Redesigning a minibinder for Clostridium RepL

The target is the replication/maintenance protein RepL from Clostridium.

Target sequence: MENLECMISDEALVEHIIQSINLKGNQKIKVLKFLIENRNKENLIIMTQKEISQKCNVGSQTVARTVKTLQNAKFLIRIINGTYEIKLA

Starting minibinder: MSEAEKLMEVMLKYGEKIMALKGKLDEEEGRKELQRIINEARDEFMKVDPNSAEMIRSWVRGFLRKMAQ

All structures and outcomes here are computed predictions, and none has been tested at the bench.

1. Problem: Binder Gln35 hydrogen-bonds to target Asn40 and touches Ile46, binder Ile38 meets target Glu42, and binder Leu64 rests on target Leu44 and Ile79. Would Q35Y/I38K/L64I bind better or worse than the starting design? Solution: Far worse, the prediction says, with no reliable placement on the target. Losing the glutamine's hydrogen bond may matter, but the three substitutions cannot be separated.

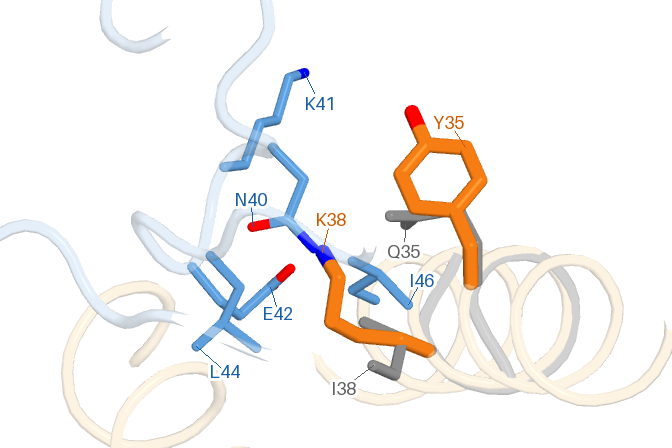
Q35Y/I38K overlaid on the earlier pose near Asn40, Glu42 and Ile46, with old side chains gray, new ones orange and target residues blue. Dashes in these pictures mark polar contacts in a single prediction; only those that persist from model to model count as bonds in the text.

2. Problem: Binder Arg61 forms a salt bridge with target Glu85 but also sits near the target's positive Lys87. Is R61L likely to gain or lose affinity? Solution: It is predicted to gain, and becomes the running best. Leucine still touches Glu85. Nonpolar contact without repulsion from Lys87 may be worth more than the salt bridge.

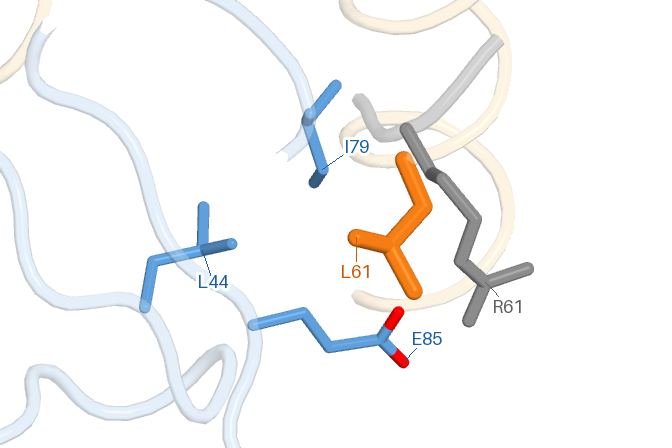
R61L beside target Leu44, Ile79 and Glu85.

3. Problem: Binder Gly62, in the third helix, has no lasting target contact. How does G62S alter the interaction? Solution: The modelled interaction is essentially unaltered. Serine also stays clear of the target, and the running best keeps glycine.

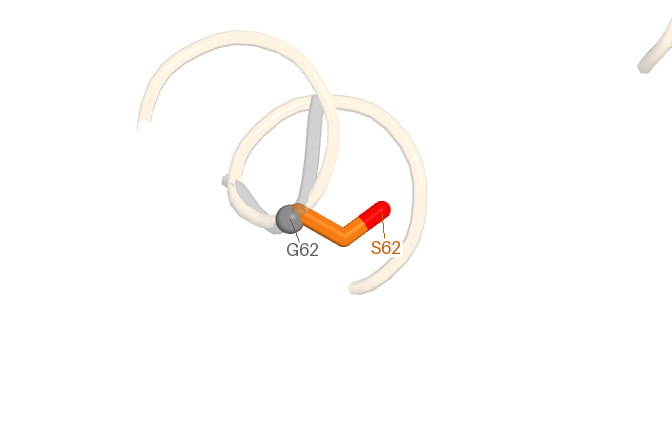
G62S, with no target residue close enough to draw.

4. Problem: Binder Val60 touches target Glu42, and binder Leu61 touches target Glu85. What does V60I/L61G do to affinity? Solution: Predicted affinity falls sharply. Ile60 still reaches Glu42, but Gly61 loses hold of the target. Glycine removes a packing side chain and tends to loosen helices, making it the likelier culprit, though neither substitution is tried alone.

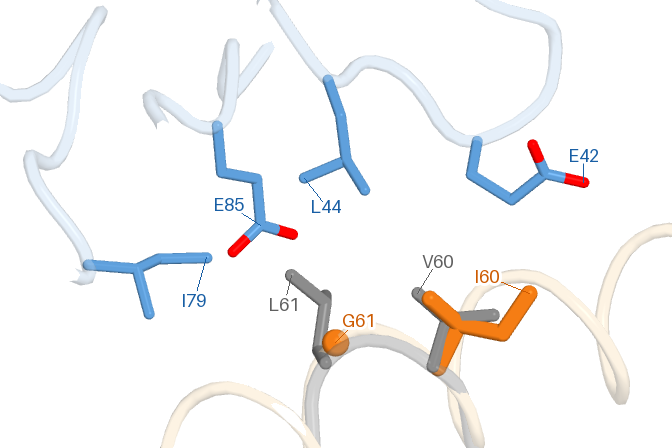
V60I/L61G near target Glu42, Leu44, Ile79 and Glu85.

5. Problem: Binder Ile56 also lies against target Glu42. How does I56V fare against the running best? Solution: About equally in the prediction, so isoleucine stays. Valine preserves the contact, suggesting that the extra carbon contributes little.

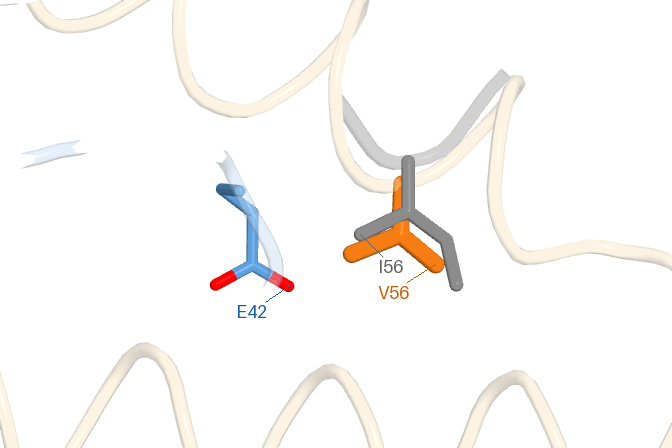
I56V beside target Glu42.

6. Problem: Binder Leu25, in a loop, touches target Ile80, while binder Val10 and Glu54 make no regular contact. Would V10I/L25M/E54A bind better or worse? Solution: It is predicted to bind better, and all three substitutions carry forward. Met25 keeps the Ile80 contact, and the other two remain off the interface. Flexible methionine may fit more comfortably, or the helices may be steadier, but the contacts do not explain the gain.

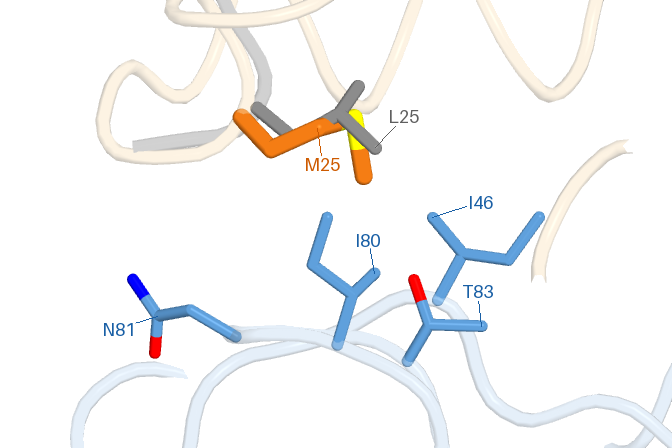
L25M near target Ile46, Ile80, Asn81 and Thr83.

7. Problem: Binder Glu28 sits close to another negative charge, target Glu51. Should E28K gain or lose affinity? Solution: Likely neither: predicted affinity holds, and Glu28 stays. Lysine only grazes Glu51 and forms no salt bridge, so this charge pairing seems peripheral.

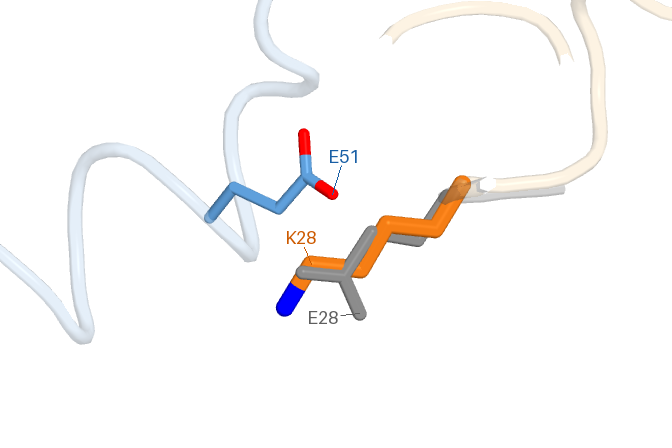
E28K beside target Glu51.

8. Problem: With binder Glu28 near target Glu51 and binder Ile56 against target Glu42, how does E28K/I56V alter the interaction? Solution: It leaves the predicted interaction much as it was, and is not kept. Lys28 skims Glu51, Val56 retains Glu42, and binder Ile38 settles more firmly against Glu42. The two neutral substitutions remain neutral together.

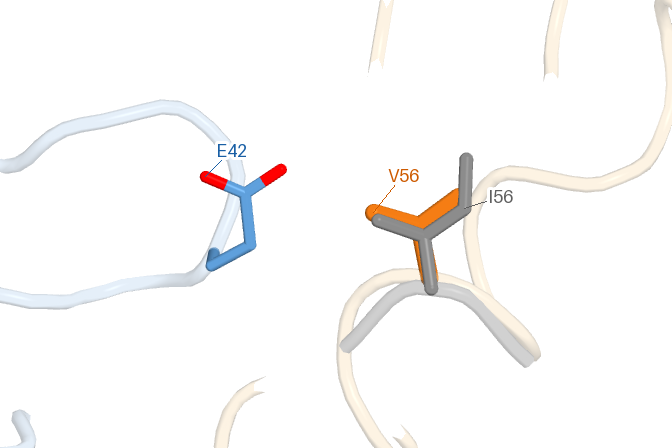
The I56V substitution of this pair, beside target Glu42.

9. Problem: In the running best, binder Met67 leans on target Ile80. What is the effect of M67I on affinity? Solution: The prediction shows no discernible effect, so methionine remains. Isoleucine makes the same contact, and either nonpolar side chain appears adequate.

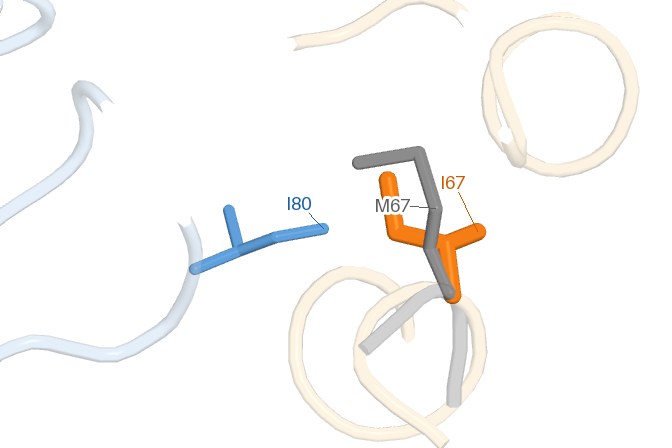
M67I beside target Ile80.

10. Problem: Binder Arg31 lies across target Ile46, Thr48 and Gly82 and forms a salt bridge with Glu51. How does R31K fare? Solution: Far worse, with the model unable to settle on a bound pose. Lysine keeps the charge, so the site probably depends on arginine's reach and its flat guanidinium group, which can pack and donate hydrogen bonds at once.

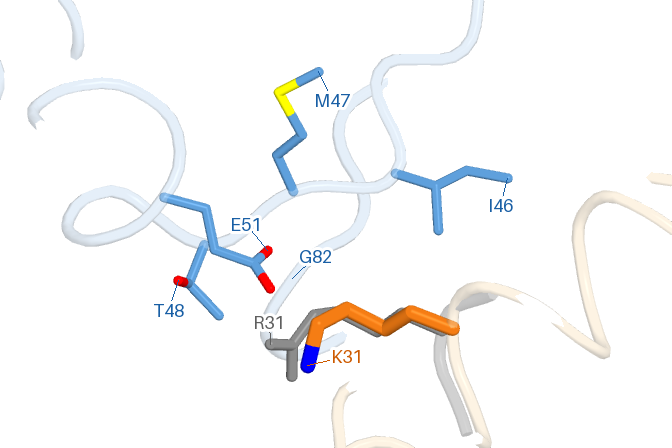
R31K among target Ile46, Thr48, Glu51 and Gly82.

11. Problem: Binder Ile38 brushes target Asn40, Glu42, Leu44 and Ile46. Binder Leu61 meets target Glu85, and binder Leu64 covers target Leu44 and Ile79. Would I38V/L61V/L64R bind better or worse? Solution: Much worse by prediction, and no dependable pose emerges. Arginine brings a charge to a nonpolar patch, a plausible cause, although the two shorter valines could also contribute.

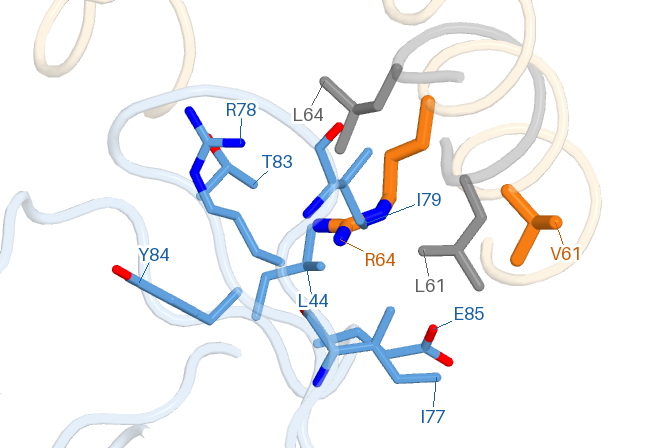
L61V/L64R overlaid on the earlier pose near target Leu44, Ile79 and Glu85.

12. Problem: Binder Ile38, within the second helix, has only light contact with the target around Asn40 and Glu42. Is I38P likely to gain or lose affinity? Solution: It is expected to lose a great deal. Proline touches both residues, but binder Asp26 loses its hydrogen bond to target Asn81, and binder Arg31 leaves target Gly82. Binder Gln35 trades its usual bond to target Asn40 for bonds involving backbone, while binder Lys32 approaches the like charge of target Lys55. Proline probably distorts the helix and displaces its neighbors.

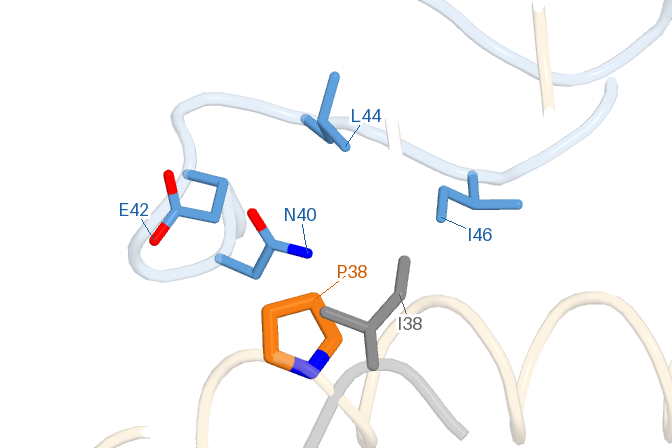
I38P near target Asn40, Glu42, Leu44 and Ile46.

13. Problem: Binder Leu34 rests on target Ile46, while binder Arg57 touches target Glu42 and hydrogen-bonds to the Lys41 backbone. How does L34N/R57D alter the interaction? Solution: The predicted interaction is greatly diminished, leaving the pose uncertain. Either substitution could be responsible: asparagine puts a polar group by Ile46, and aspartate puts a negative charge near Glu42.

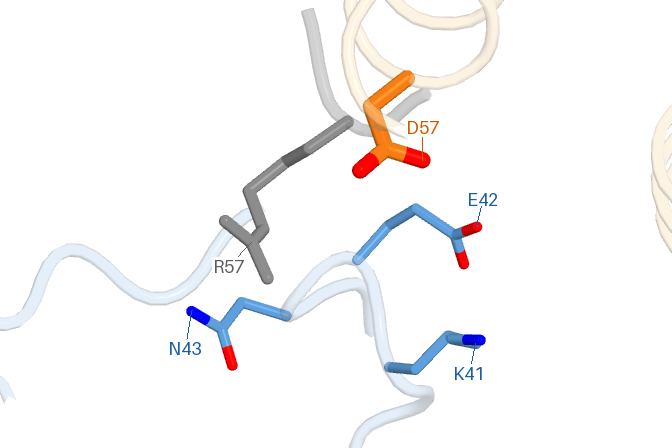
R57D near target Lys41, Glu42 and Asn43.

14. Problem: Binder Ile38 sits lightly by target Glu42 and Leu44, and binder Ala68 touches target Ile80. How does I38A/A68Y affect affinity? Solution: Computed affinity decreases steeply, without a trustworthy pose. Alanine may leave a gap at 38, tyrosine may crowd Ile80, or both.

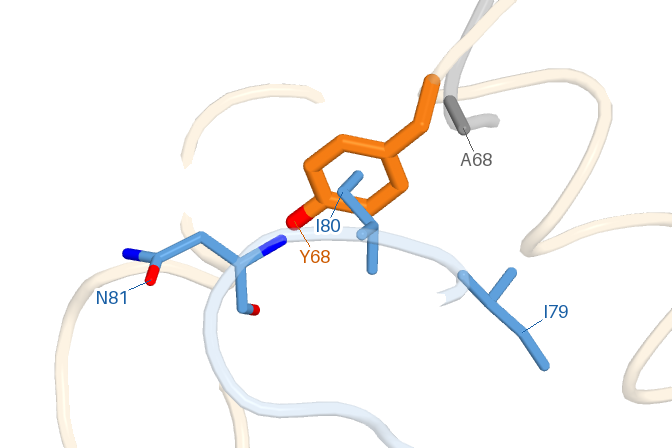
A68Y overlaid on the earlier pose near target Ile79, Ile80 and Asn81.

15. Problem: Binder Met25 touches target Ile80, and binder Ile38 skirts target Glu42. Binder Arg42 lies along target Lys41 and forms a salt bridge with Glu42. How does M25W/I38V/R42T fare? Solution: It is predicted to fare far worse, with no clear docking position. Threonine cannot make the salt bridge and tryptophan may be too bulky, but no substitution is isolated.

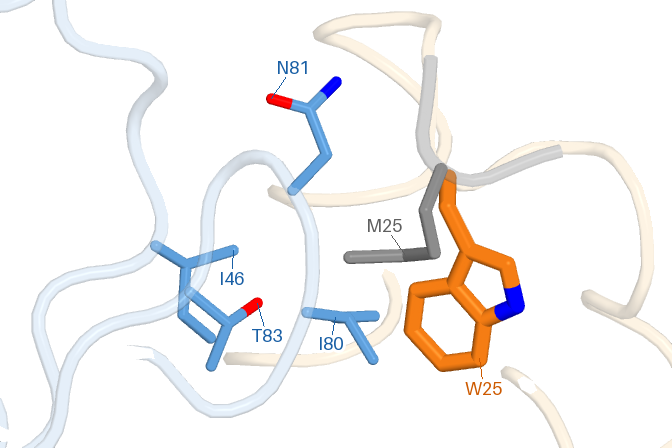
M25W near target Ile46, Ile80, Asn81 and Thr83.

16. Problem: Binder Leu34 meets target Ile46, binder Leu61 meets target Glu85, and binder Leu64 meets target Leu44 and Ile79. Would L34D/L61Y/L64M bind better or worse? Solution: Far worse in the model, which cannot place it with confidence. Burying aspartate against Ile46 would be costly, echoing the polar Asn34 of design 13, though both designs carry other substitutions.

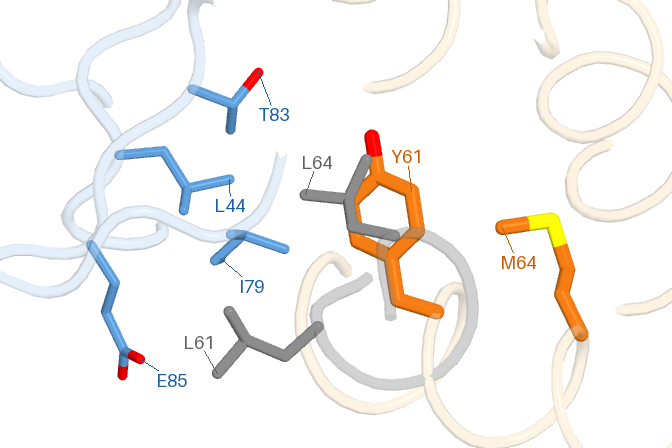
L61Y/L64M overlaid on the earlier pose near target Leu44, Ile79 and Glu85.

17. Problem: Binder Met25 contacts target Ile80, and binder Gln35 hydrogen-bonds to target Asn40 while touching Ile46. Should M25A/Q35A gain or lose affinity? Solution: A large loss is predicted, and the pose becomes unreliable. The alanines likely give up both nonpolar contact and a hydrogen bond, in unknown shares.

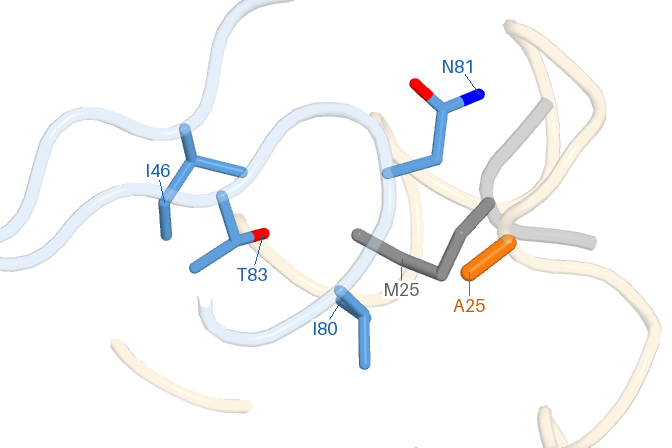
M25A near target Ile46, Ile80, Asn81 and Thr83.

18. Problem: Binder Phe63 has no persistent target contact, and binder Met67 touches target Ile80. How does F63V/M67I alter the interaction? Solution: The predicted interaction is enhanced, and both substitutions are kept. Ile67 retains Ile80 and Val63 stays off the target. Binder Ile38 firms up against target Glu42, while binder Leu64 leaves target Leu44 and Ile79. Since M67I alone is neutral in design 9, F63V seems to matter, by itself or with Ile67, perhaps by repacking the binder's helices.

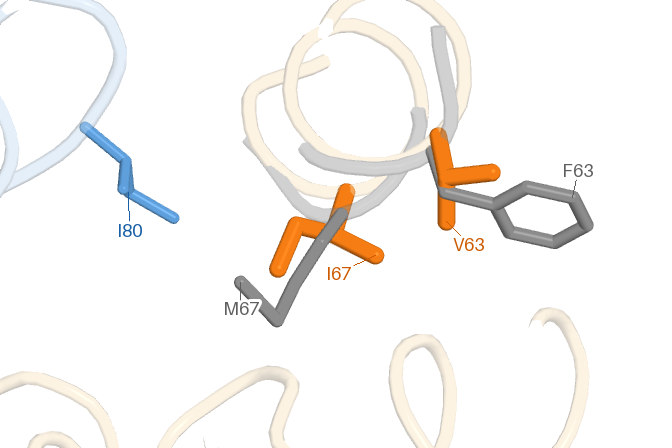
F63V/M67I near target Ile80.

Design 18 is the best overall. It carries V10I/L25M/E54A/R61L/F63V/M67I, has a confidently modelled interface and is predicted to bind far better than the start.

Final sequence: MSEAEKLMEIMLKYGEKIMALKGKMDEEEGRKELQRIINEARDEFMKVDPNSAAMIRSWVLGVLRKIAQ

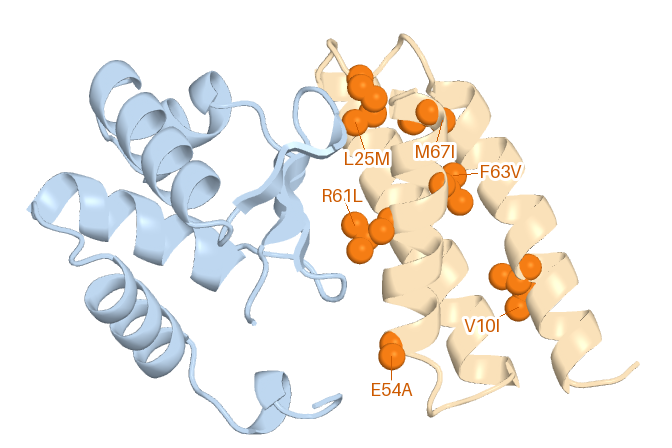
The final complex, with the target pale blue, the binder pale orange and side chains that differ from the start as orange spheres.

So what does RepL want? The predictions favor arginine at binder position 31, spanning target Ile46, Thr48 and Gly82 and pairing with Glu51. They also favor nonpolar cover for the target's strands: binder Leu34 on Ile46, Leu61 on Ile79 and Glu85, and Met25, Ile67 and a small Ala68 around Ile80. Binder Ile38, Ile56, Arg57 and Val60 surround target Glu42.

Polar contacts complete the modelled interface. Binder Asp26 hydrogen-bonds to target Asn81 and binder Gln35 to target Asn40, while binder Arg42 and Arg65 form salt bridges with target Glu42 and Glu85, respectively. Binder positions 28, 56, 62 and 67 tolerate the alternatives tried, and residues off the interface deserve attention too.

The clearest things to avoid are lysine at 31 and proline at 38. On weaker evidence, from combined substitutions, the predictions also disfavor polar residues at 34, glycine at 61, a charge at 64, bulky aromatics beside target Ile80, and replacing the binder's Gln35, Arg42 or Arg57.